The target was 5-hydroxyisourate hydrolase, an enzyme of uric acid breakdown, possibly represented here by a single domain. The binder was a nanobody.

Target sequence: MGRLTTHVLDTTHGLPGAEIKVELYKVNEDSTEKLATVLTNSDGRTDAPILAGNNFLPGKYQLVFYVADYYKSKGVELDGVPFLDDVVIRFGLDDPDAHYHVPLLVSPYSFSTYRGS

Starting nanobody: QVQLQESGGGLVQAGGSLRLSCAASGNIRRIILMGWYRQAPGKEREFVASIFLNGNTEYADSVKGRFTISRDNAKNTVYLQMNSLKPEDTAVYYCAVVPEPPDYDEDLRLYWGQGTQVTVSS

This is the structural model for those sequences.
């Protein structure tokens, strides 16, 4: 059964990125369509897959992680316009039966992602 | 499961240099991120520097230009070259690594070393 999951690590504090707003969009030729809004839990994961079931279809998608709001909530002093505001990861889902795990390691000035298993 | 062995700490005069090393061992997949954090007395642990598997680096503003992080992927070892040391750099320095989890059910987390003391005298 195909599904989309994430996991956020706050590398500045060495802690799970908890209570971070994450939005999922379907990316079409000339537009994006929001499919979900979730918060990461205390472990930096989501309580349920971000996308699963009949809606898990091949296509182009993007995740938007609201990291500037997160770091502000942690008391981190950011620039007037934060360098990383929202982190956007655009990716493809090809196999409707596969698990796509898209983790985020993030600080106010850097991020990394990879396709997890 | 992941064990970290730090070395290279000690006492140094202001303006001096030290090089920290940290070797990771145990049942490890690829190490996505290796880094250094520090904790001064009475303060929270703070980020110092990190290096991703692809070589990209990040530094805290307080050490930028003075510290250089590097890694040897064959040895699963991270280094921190600390130049132009200041008394404000006095802290316990902790090595940290983020190994790639074997599957999504395993935590994406930092594994910590036990720390090595760096003391910079004025």
């Amino acid at each position: 059964m195909g599904r989309l999951t994430t996991h956020v690590l706050d590398t500045t504090h060495g802690l799970p990125g908890a209570e971070i707003k994450v939005e999922l969009y379907k990316v079409n030729e000339d537009s994006t369509e929001k499919l979900a809004t979730v918060l990461t839990n205390s472990d930096g994961r989501t309580d349920a897959p971000i996308l699963a079931g009949n809606n898990f279809l091949p296509g182009k998608y993007q995740l938007v992680f609201y990291v500037a709001d997160y770091y502000k909530s942690k008391g981190v002093e950011l620039d007037g316009v934060p360098f990383l505001d929202d982190v956007v990861i655009r990716f493809g889902l090809d196999d409707p039966d596969a698990h796509y795990h898209v983790p985020l390691l993030v600080s106010p000035y850097s991020f990394s992602t990879y396709r997890g298993s | 499961q992941v064990q970290l062995q730090e070395s290279g700490g000690g006492l140094v005069q202001a303006g001096g240099s030290l090089r920290l090393s940290c070797a990771a061992s145990g049942n490890i997949r690829r190490i996505i991120l290796m880094g250094w954090y520090r904790q001064a007395p009475g303060k929270e642990r703070e980020f110092v520097a990190s290096i991703f598997l692809n070589g990209n680096t990040e530094y805290a503003d307080s050490v930028k230009g003075r510290f250089t992080i590097s890694r040897d992927n064959a040895k699963n070892t991270v280094y921190l070259q600390m130049n132009s040391l200041k008394p404000e750099d006095t802290a316990v320095y902790y090595c940290a690594v983020v190994p790639e989890p074997p599957d999504y059910d395993e935590d994406l987390r930092l594994y910590w070393g036990q720390g090595t003391q760096v003391t910079v005298s004025s």

The site lay across several target strands, including L9, H101, P103, L105 and S112, and loops carrying T11, R45 and Y114. Numbering runs sequentially along each chain, with no antibody scheme. Every structure and outcome here came from a prediction model, and none was tested experimentally. Each variant was built on, and compared with, the best design so far, called the parent.

## Variant 1

With F to N at position 52 and L to Y at position 108, computed binding went down. In CDR2, the asparagine lost the packing against target S112. In CDR3, the tyrosine reached target P103 and Y114 but gave up leucine's packing and backbone hydrogen bond with target H7. Binder I32 also lost target Y114, so the larger ring may have crowded its neighbours.

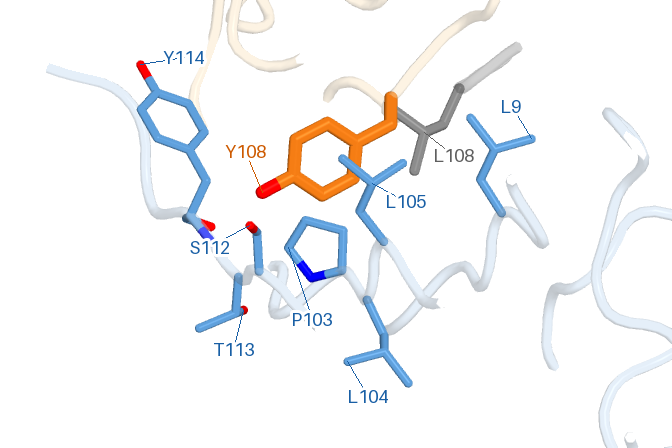
L to Y at position 108 beside target L9, P103, L105 and Y114, with the old side chain gray, the new one orange and target residues blue. The close-ups each come from a single predicted structure, whose polar contacts are dashed; the description keeps to bonds found in a majority of the models.

## Variant 2

Four substitutions, I to L at position 32, Y to R at 104, D to W at 107 and L to N at 108, lowered computed binding. Binder Y104 had packed against target R3, H99 and H101, whereas arginine sat near the like charge of target R115. Tryptophan replaced a salt bridge to target R45 with packing, and asparagine gave up leucine's hydrophobic contacts. Any of these could have contributed.

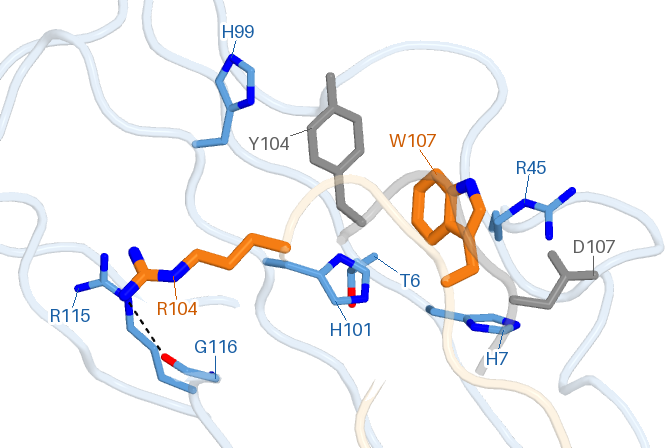
Y to R at position 104 and D to W at 107 near target H7, R45 and R115, with the old binder laid onto the new pose.

## Variant 3

F to Y at position 52 and R to D at position 109 left computed binding about level, and the parent stayed. Tyrosine packed on target S112 as phenylalanine had. Binder position 109 had only grazed the target, which may explain why reversing its charge was tolerated.

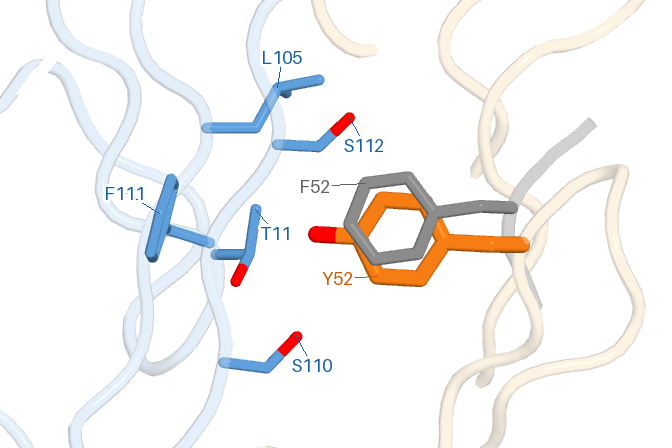
F to Y at position 52, with target L105 and S112.

## Variant 4

Computed binding fell sharply with V to H at position 98 and L to A at position 110. The parent's valine had rested on target L9 and L105, and its leucine on target G14. The variant could not be placed reliably, so we can only infer that a polar ring and a shortened side chain suited this nonpolar patch poorly.

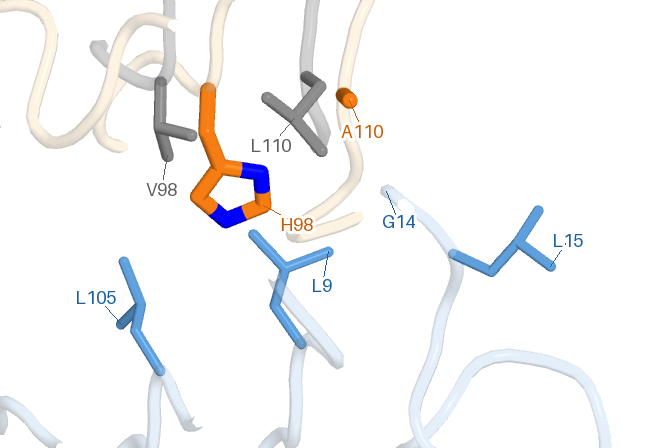
V to H at position 98 and L to A at 110, with target L9, G14 and L105.

## Variant 5

D to M at position 103 and D to N at position 107 reduced computed binding. Methionine gained packing on target S117, while asparagine turned the salt bridge with target R45 into a neutral hydrogen bond. Binder E106 found new hydrogen bonds, but binder Y104 lost its hold on target R3 and R45. The loop's contacts had been reshuffled, with no single clear cause for the decline.

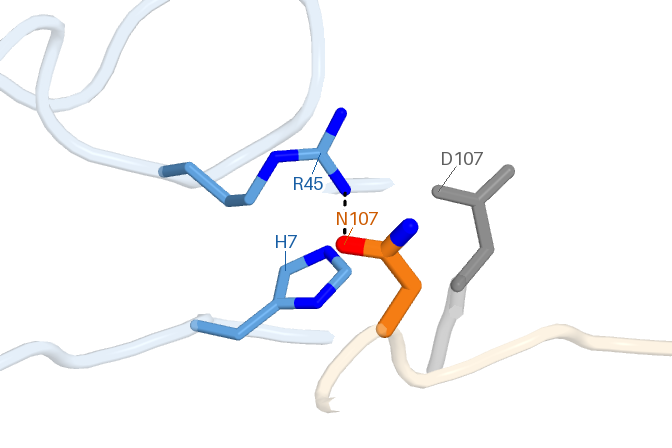
D to N at position 107, with target H7 and R45.

## Variant 6

After I to V at position 32 and Y to F at position 104, computed binding dropped. Valine kept target Y114 and added L105. Phenylalanine still lay against target H99 and H101 but, lacking a hydroxyl, no longer bonded to R3. The backbone bond to target R45 also disappeared, as did binder L108's packing on target L9.

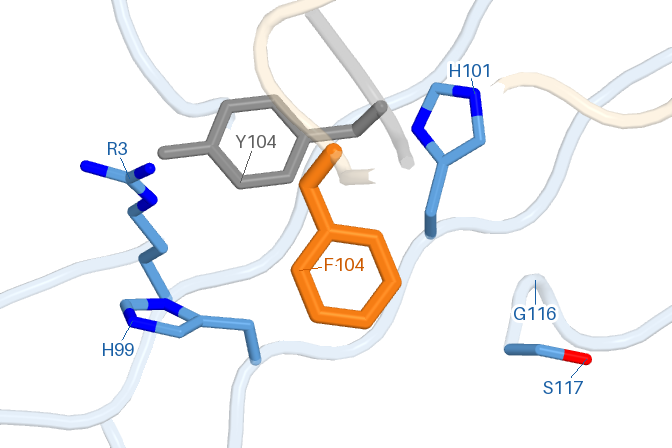
Y to F at position 104, with target R3, H99 and H101.

## Variant 7

On its own, F to N at position 52 made little difference to computed binding. Asparagine hardly reached target S112, so the ring's packing there seemed dispensable. That pointed to the tyrosine at binder position 108 as the likelier problem in variant 1. The starting design remained the parent.

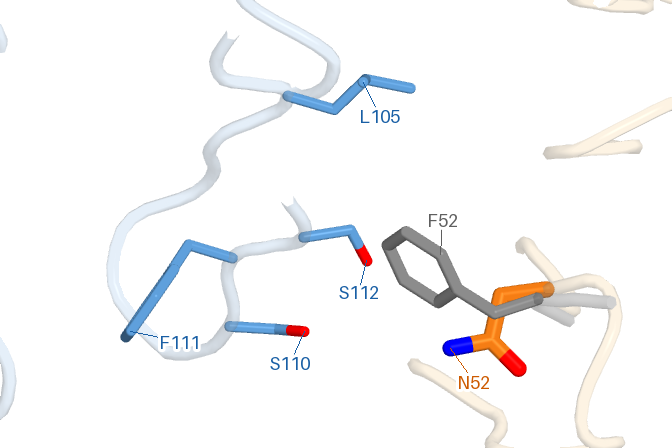
F to N at position 52, with target L105 and S112.

## Variant 8

I to L at position 32 raised computed binding. This CDR1 residue kept its contact with target Y114 and now reached L105, which neighbouring binder L33 released. Leucine branches farther from the backbone than isoleucine, and that shape probably fitted better. The variant became the parent.

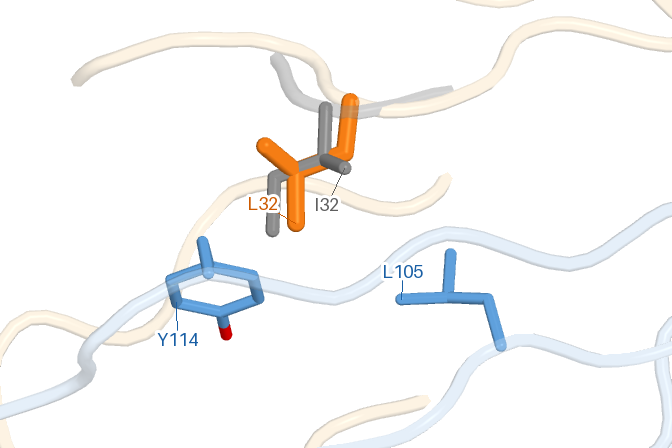
I to L at position 32, with target L105 and Y114.

## Variant 9

With L to W at position 32, Y to D at 104, E to D at 106 and L to F at 110, computed binding went up. Tryptophan spread across target P103, L105, S112, T113 and Y114 and hydrogen bonded to S112, combining a broad face with a polar NH. Phenylalanine kept target L9 and G14 and added T11 and L15.

Binder D106 gained a salt bridge to target R45, while D104 abandoned tyrosine's contacts, which evidently were not essential in this combination. No substitution could be credited alone, and all four were carried forward.

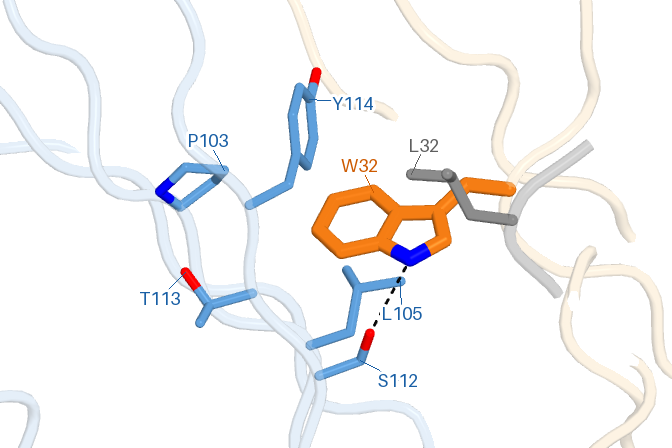
L to W at position 32, with target P103, L105, S112, T113 and Y114.

## Variant 10

A single substitution, E to D at position 58, sent computed binding down. In CDR2, glutamate had hydrogen bonded to both target S107 and S110, but aspartate held only S107. The charge was unchanged, so the missing methylene, and with it the reach, was the likely reason.

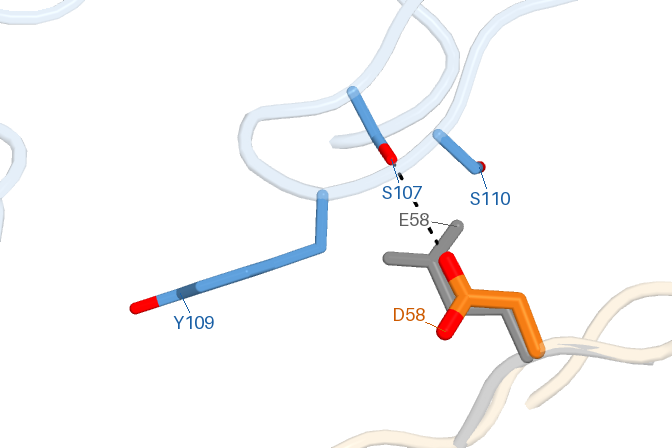
E to D at position 58, with target S107 and S110.

## Variant 11

F to M at position 52, E to A at 58, V to I at 98 and D to R at 103 brought a large fall in computed binding. Alanine could bond to neither target serine, S107 or S110. Methionine lost target S112, and binder W32 lost both P103 and S112. Isoleucine added packing on target L105, while arginine found no lasting partner. The missing glutamate was a plausible contributor, given variant 10.

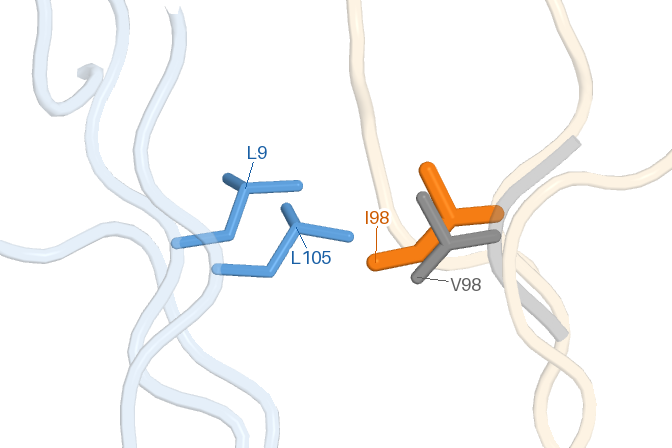
V to I at position 98, with target L9 and L105.

## Variant 12

Computed binding declined with P to S at position 101 and F to Y at position 110. The proline had only brushed the target, though it may have stiffened CDR3. Tyrosine kept target L9 and G14 but lost T11 and L15, suggesting that its hydroxyl fitted poorly. Binder W32 also lost target P103, L105 and the bond to S112, bonding to Y114 instead.

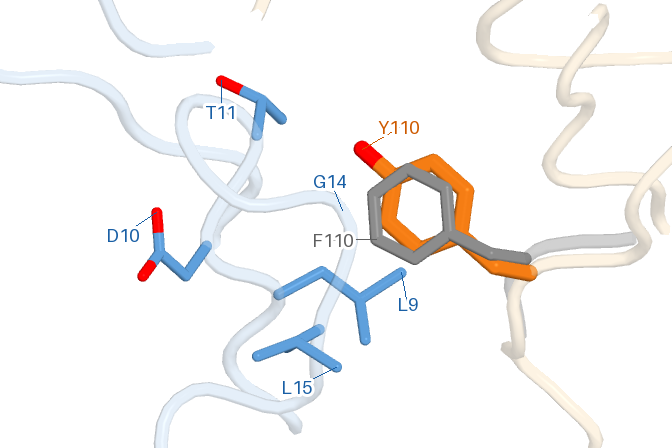
F to Y at position 110, with target L9, T11, G14 and L15.

## Variant 13

W to H at position 32, V to M at 98, P to Y at 101 and R to Y at 109 cut computed binding steeply. The smaller histidine retained only target Y114 from tryptophan's broad footprint. Methionine reached target L105 and Y114, and the tyrosine at binder position 109 met target H7 and R45, but these gains apparently did not compensate. The tyrosine at 101 made no stable contact.

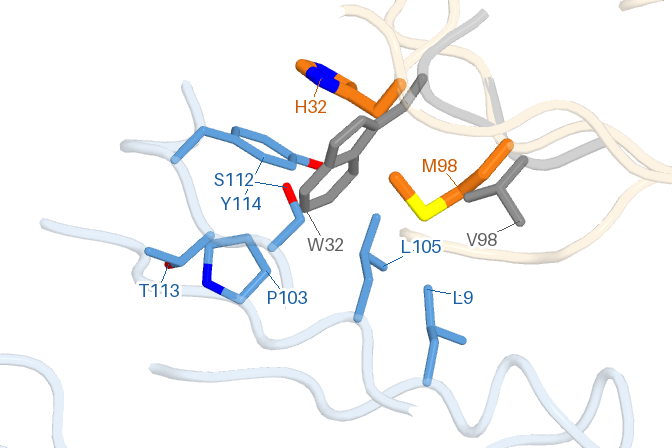
W to H at position 32 and V to M at 98, with target L9, P103, L105 and Y114.

## Variant 14

When D to E at position 106 was paired with F to Y at position 110, computed binding went far down. Glutamate lost the salt bridge to target R45 and the packing on H101. Tyrosine again let go of target T11 and L15, and binder W32 changed contacts just as in variant 12. The repetition suggested that position 110 influenced how CDR1 sat.

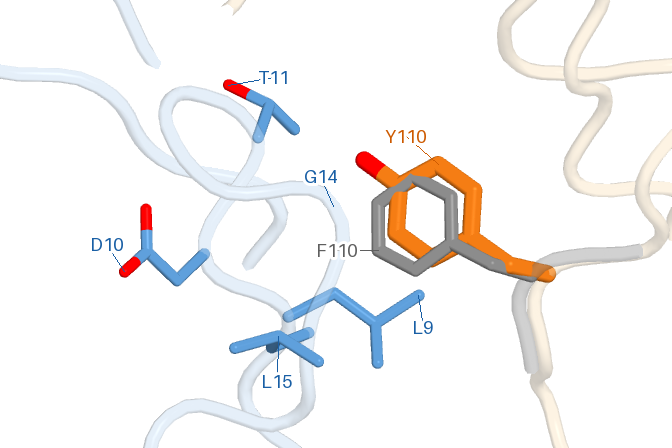
F to Y at position 110, with target L9, T11, G14 and L15.

## Variant 15

L to I at position 33, E to S at 100, D to K at 106 and F to L at 110 produced a steep drop in computed binding. No trustworthy pose emerged, so contacts could not explain it. Lysine did put a positive charge where aspartate had paired with target R45, and leucine offered less surface than phenylalanine, but both explanations remained conjecture.

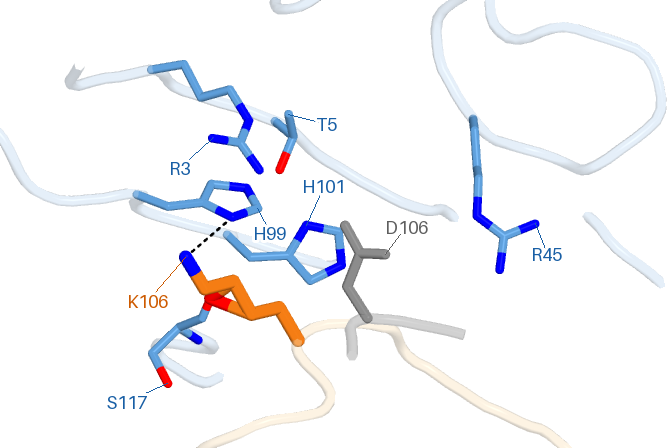
D to K at position 106, with target R45, H99 and H101.

## Variant 16

Computed binding was much lower with E to R at position 58 and L to F at position 108. Arginine only skimmed target S107, S110 and their neighbours, replacing neither of glutamate's hydrogen bonds. Phenylalanine packed on target H101 and P103, while binder W32 lost P103. As in variant 1, a ring at 108 coincided with a lost contact at 32, hinting at competition for space.

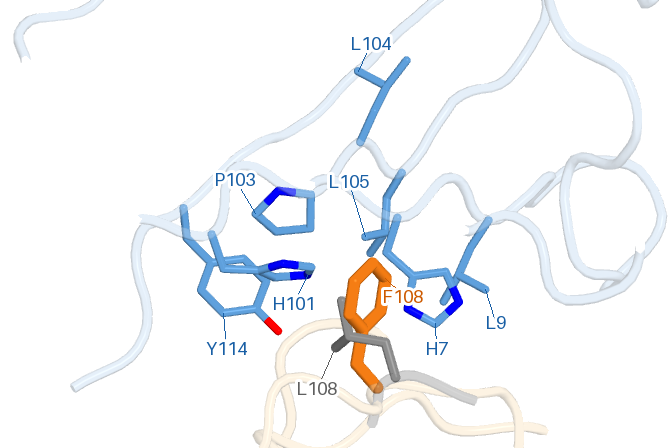
L to F at position 108, with target H7, H101 and P103.

## Variant 17

D to E at position 106 and D to K at position 107 left computed binding essentially unchanged, and the parent was kept. Both salt bridges to target R45 vanished, though the backbone bond from binder position 106 survived. Those charge pairs therefore seemed to matter little here, making tyrosine at 110 the stronger suspect in variant 14.

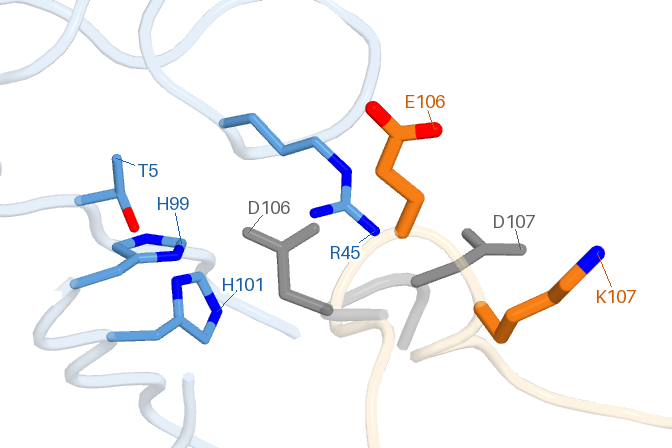
D to E at position 106 and D to K at 107, with target R45 and H101.

## Variant 18

W to L at position 32 and F to L at position 110 took computed binding down sharply. Leucine at 32 held only target Y114, and leucine at 110 only L9 and G14. Binder E58 also lost its bond to target S110. This undid half of variant 9 and supported the importance of the two rings as a pair, without separating them.

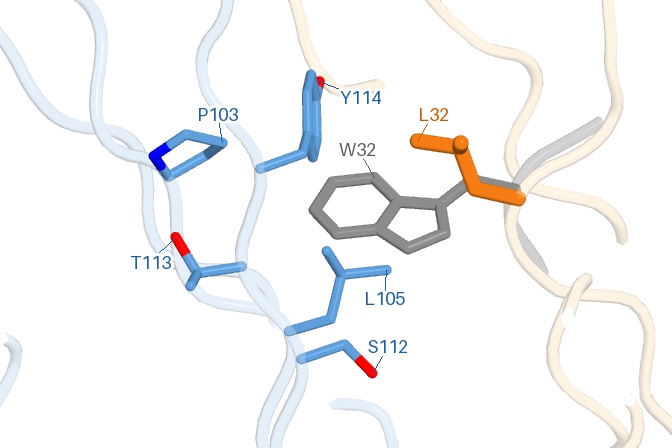
W to L at position 32, with target P103, L105, S112 and Y114.

## Variant 19

With L to Y at position 33 and P to E at position 102, computed binding rose. Tyrosine packed on target T11 and L105 just as leucine had, and position 102 made no lasting contact before or after. The gains appeared elsewhere: binder R30 and E100 hydrogen bonded to target Y114, and binder P101 packed against it. The loops may have resettled, although the contacts did not reveal which substitution was responsible. Both were kept, despite the loss of binder D107's salt bridge to target R45.

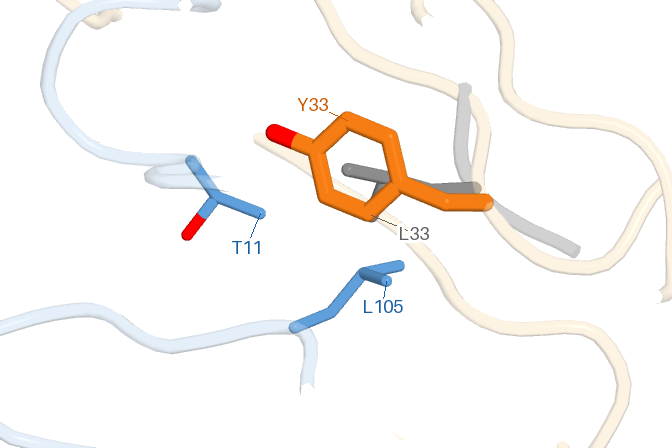
L to Y at position 33, with target T11 and L105.

## What the predictions favored

Variant 19 was the best design overall, with a confidently predicted interface and computed binding far above the start. It carried W32, Y33, E102, D104, D106 and F110.

Final nanobody: QVQLQESGGGLVQAGGSLRLSCAASGNIRRIWYMGWYRQAPGKEREFVASIFLNGNTEYADSVKGRFTISRDNAKNTVYLQMNSLKPEDTAVYYCAVVPEPEDDDDDLRFYWGQGTQVTVSS

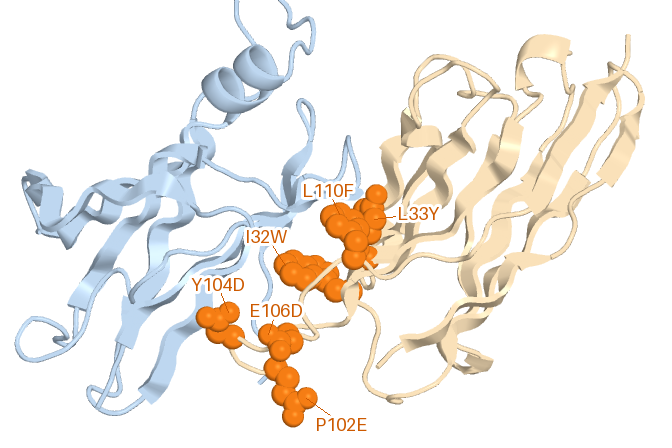
The whole final complex, with the target pale blue, the binder pale orange and side chains that differ from the start as orange spheres.

The predictions favored two aromatic anchors on the binder: tryptophan at 32, covering target P103, L105 and S112 through Y114, and phenylalanine at 110, covering target L9, T11, G14 and L15. Glutamate at 58 supplied the length to bond with both target S107 and S110. Binder V98, Y33 and L108 provided further packing, while R30, E100 and P101 gathered around target Y114. Framework Y37 and F47 met target T11 and T12 but were never varied.

Binder position 52 tolerated change in the starting design, and the salt bridges to target R45 appeared dispensable later on. The predictions argued against shortening the glutamate at 58. They also disfavored, though only in combined substitutions, removing or reversing its charge, shrinking either aromatic anchor, adding a hydroxyl at 110, or putting a ring at 98 or 108.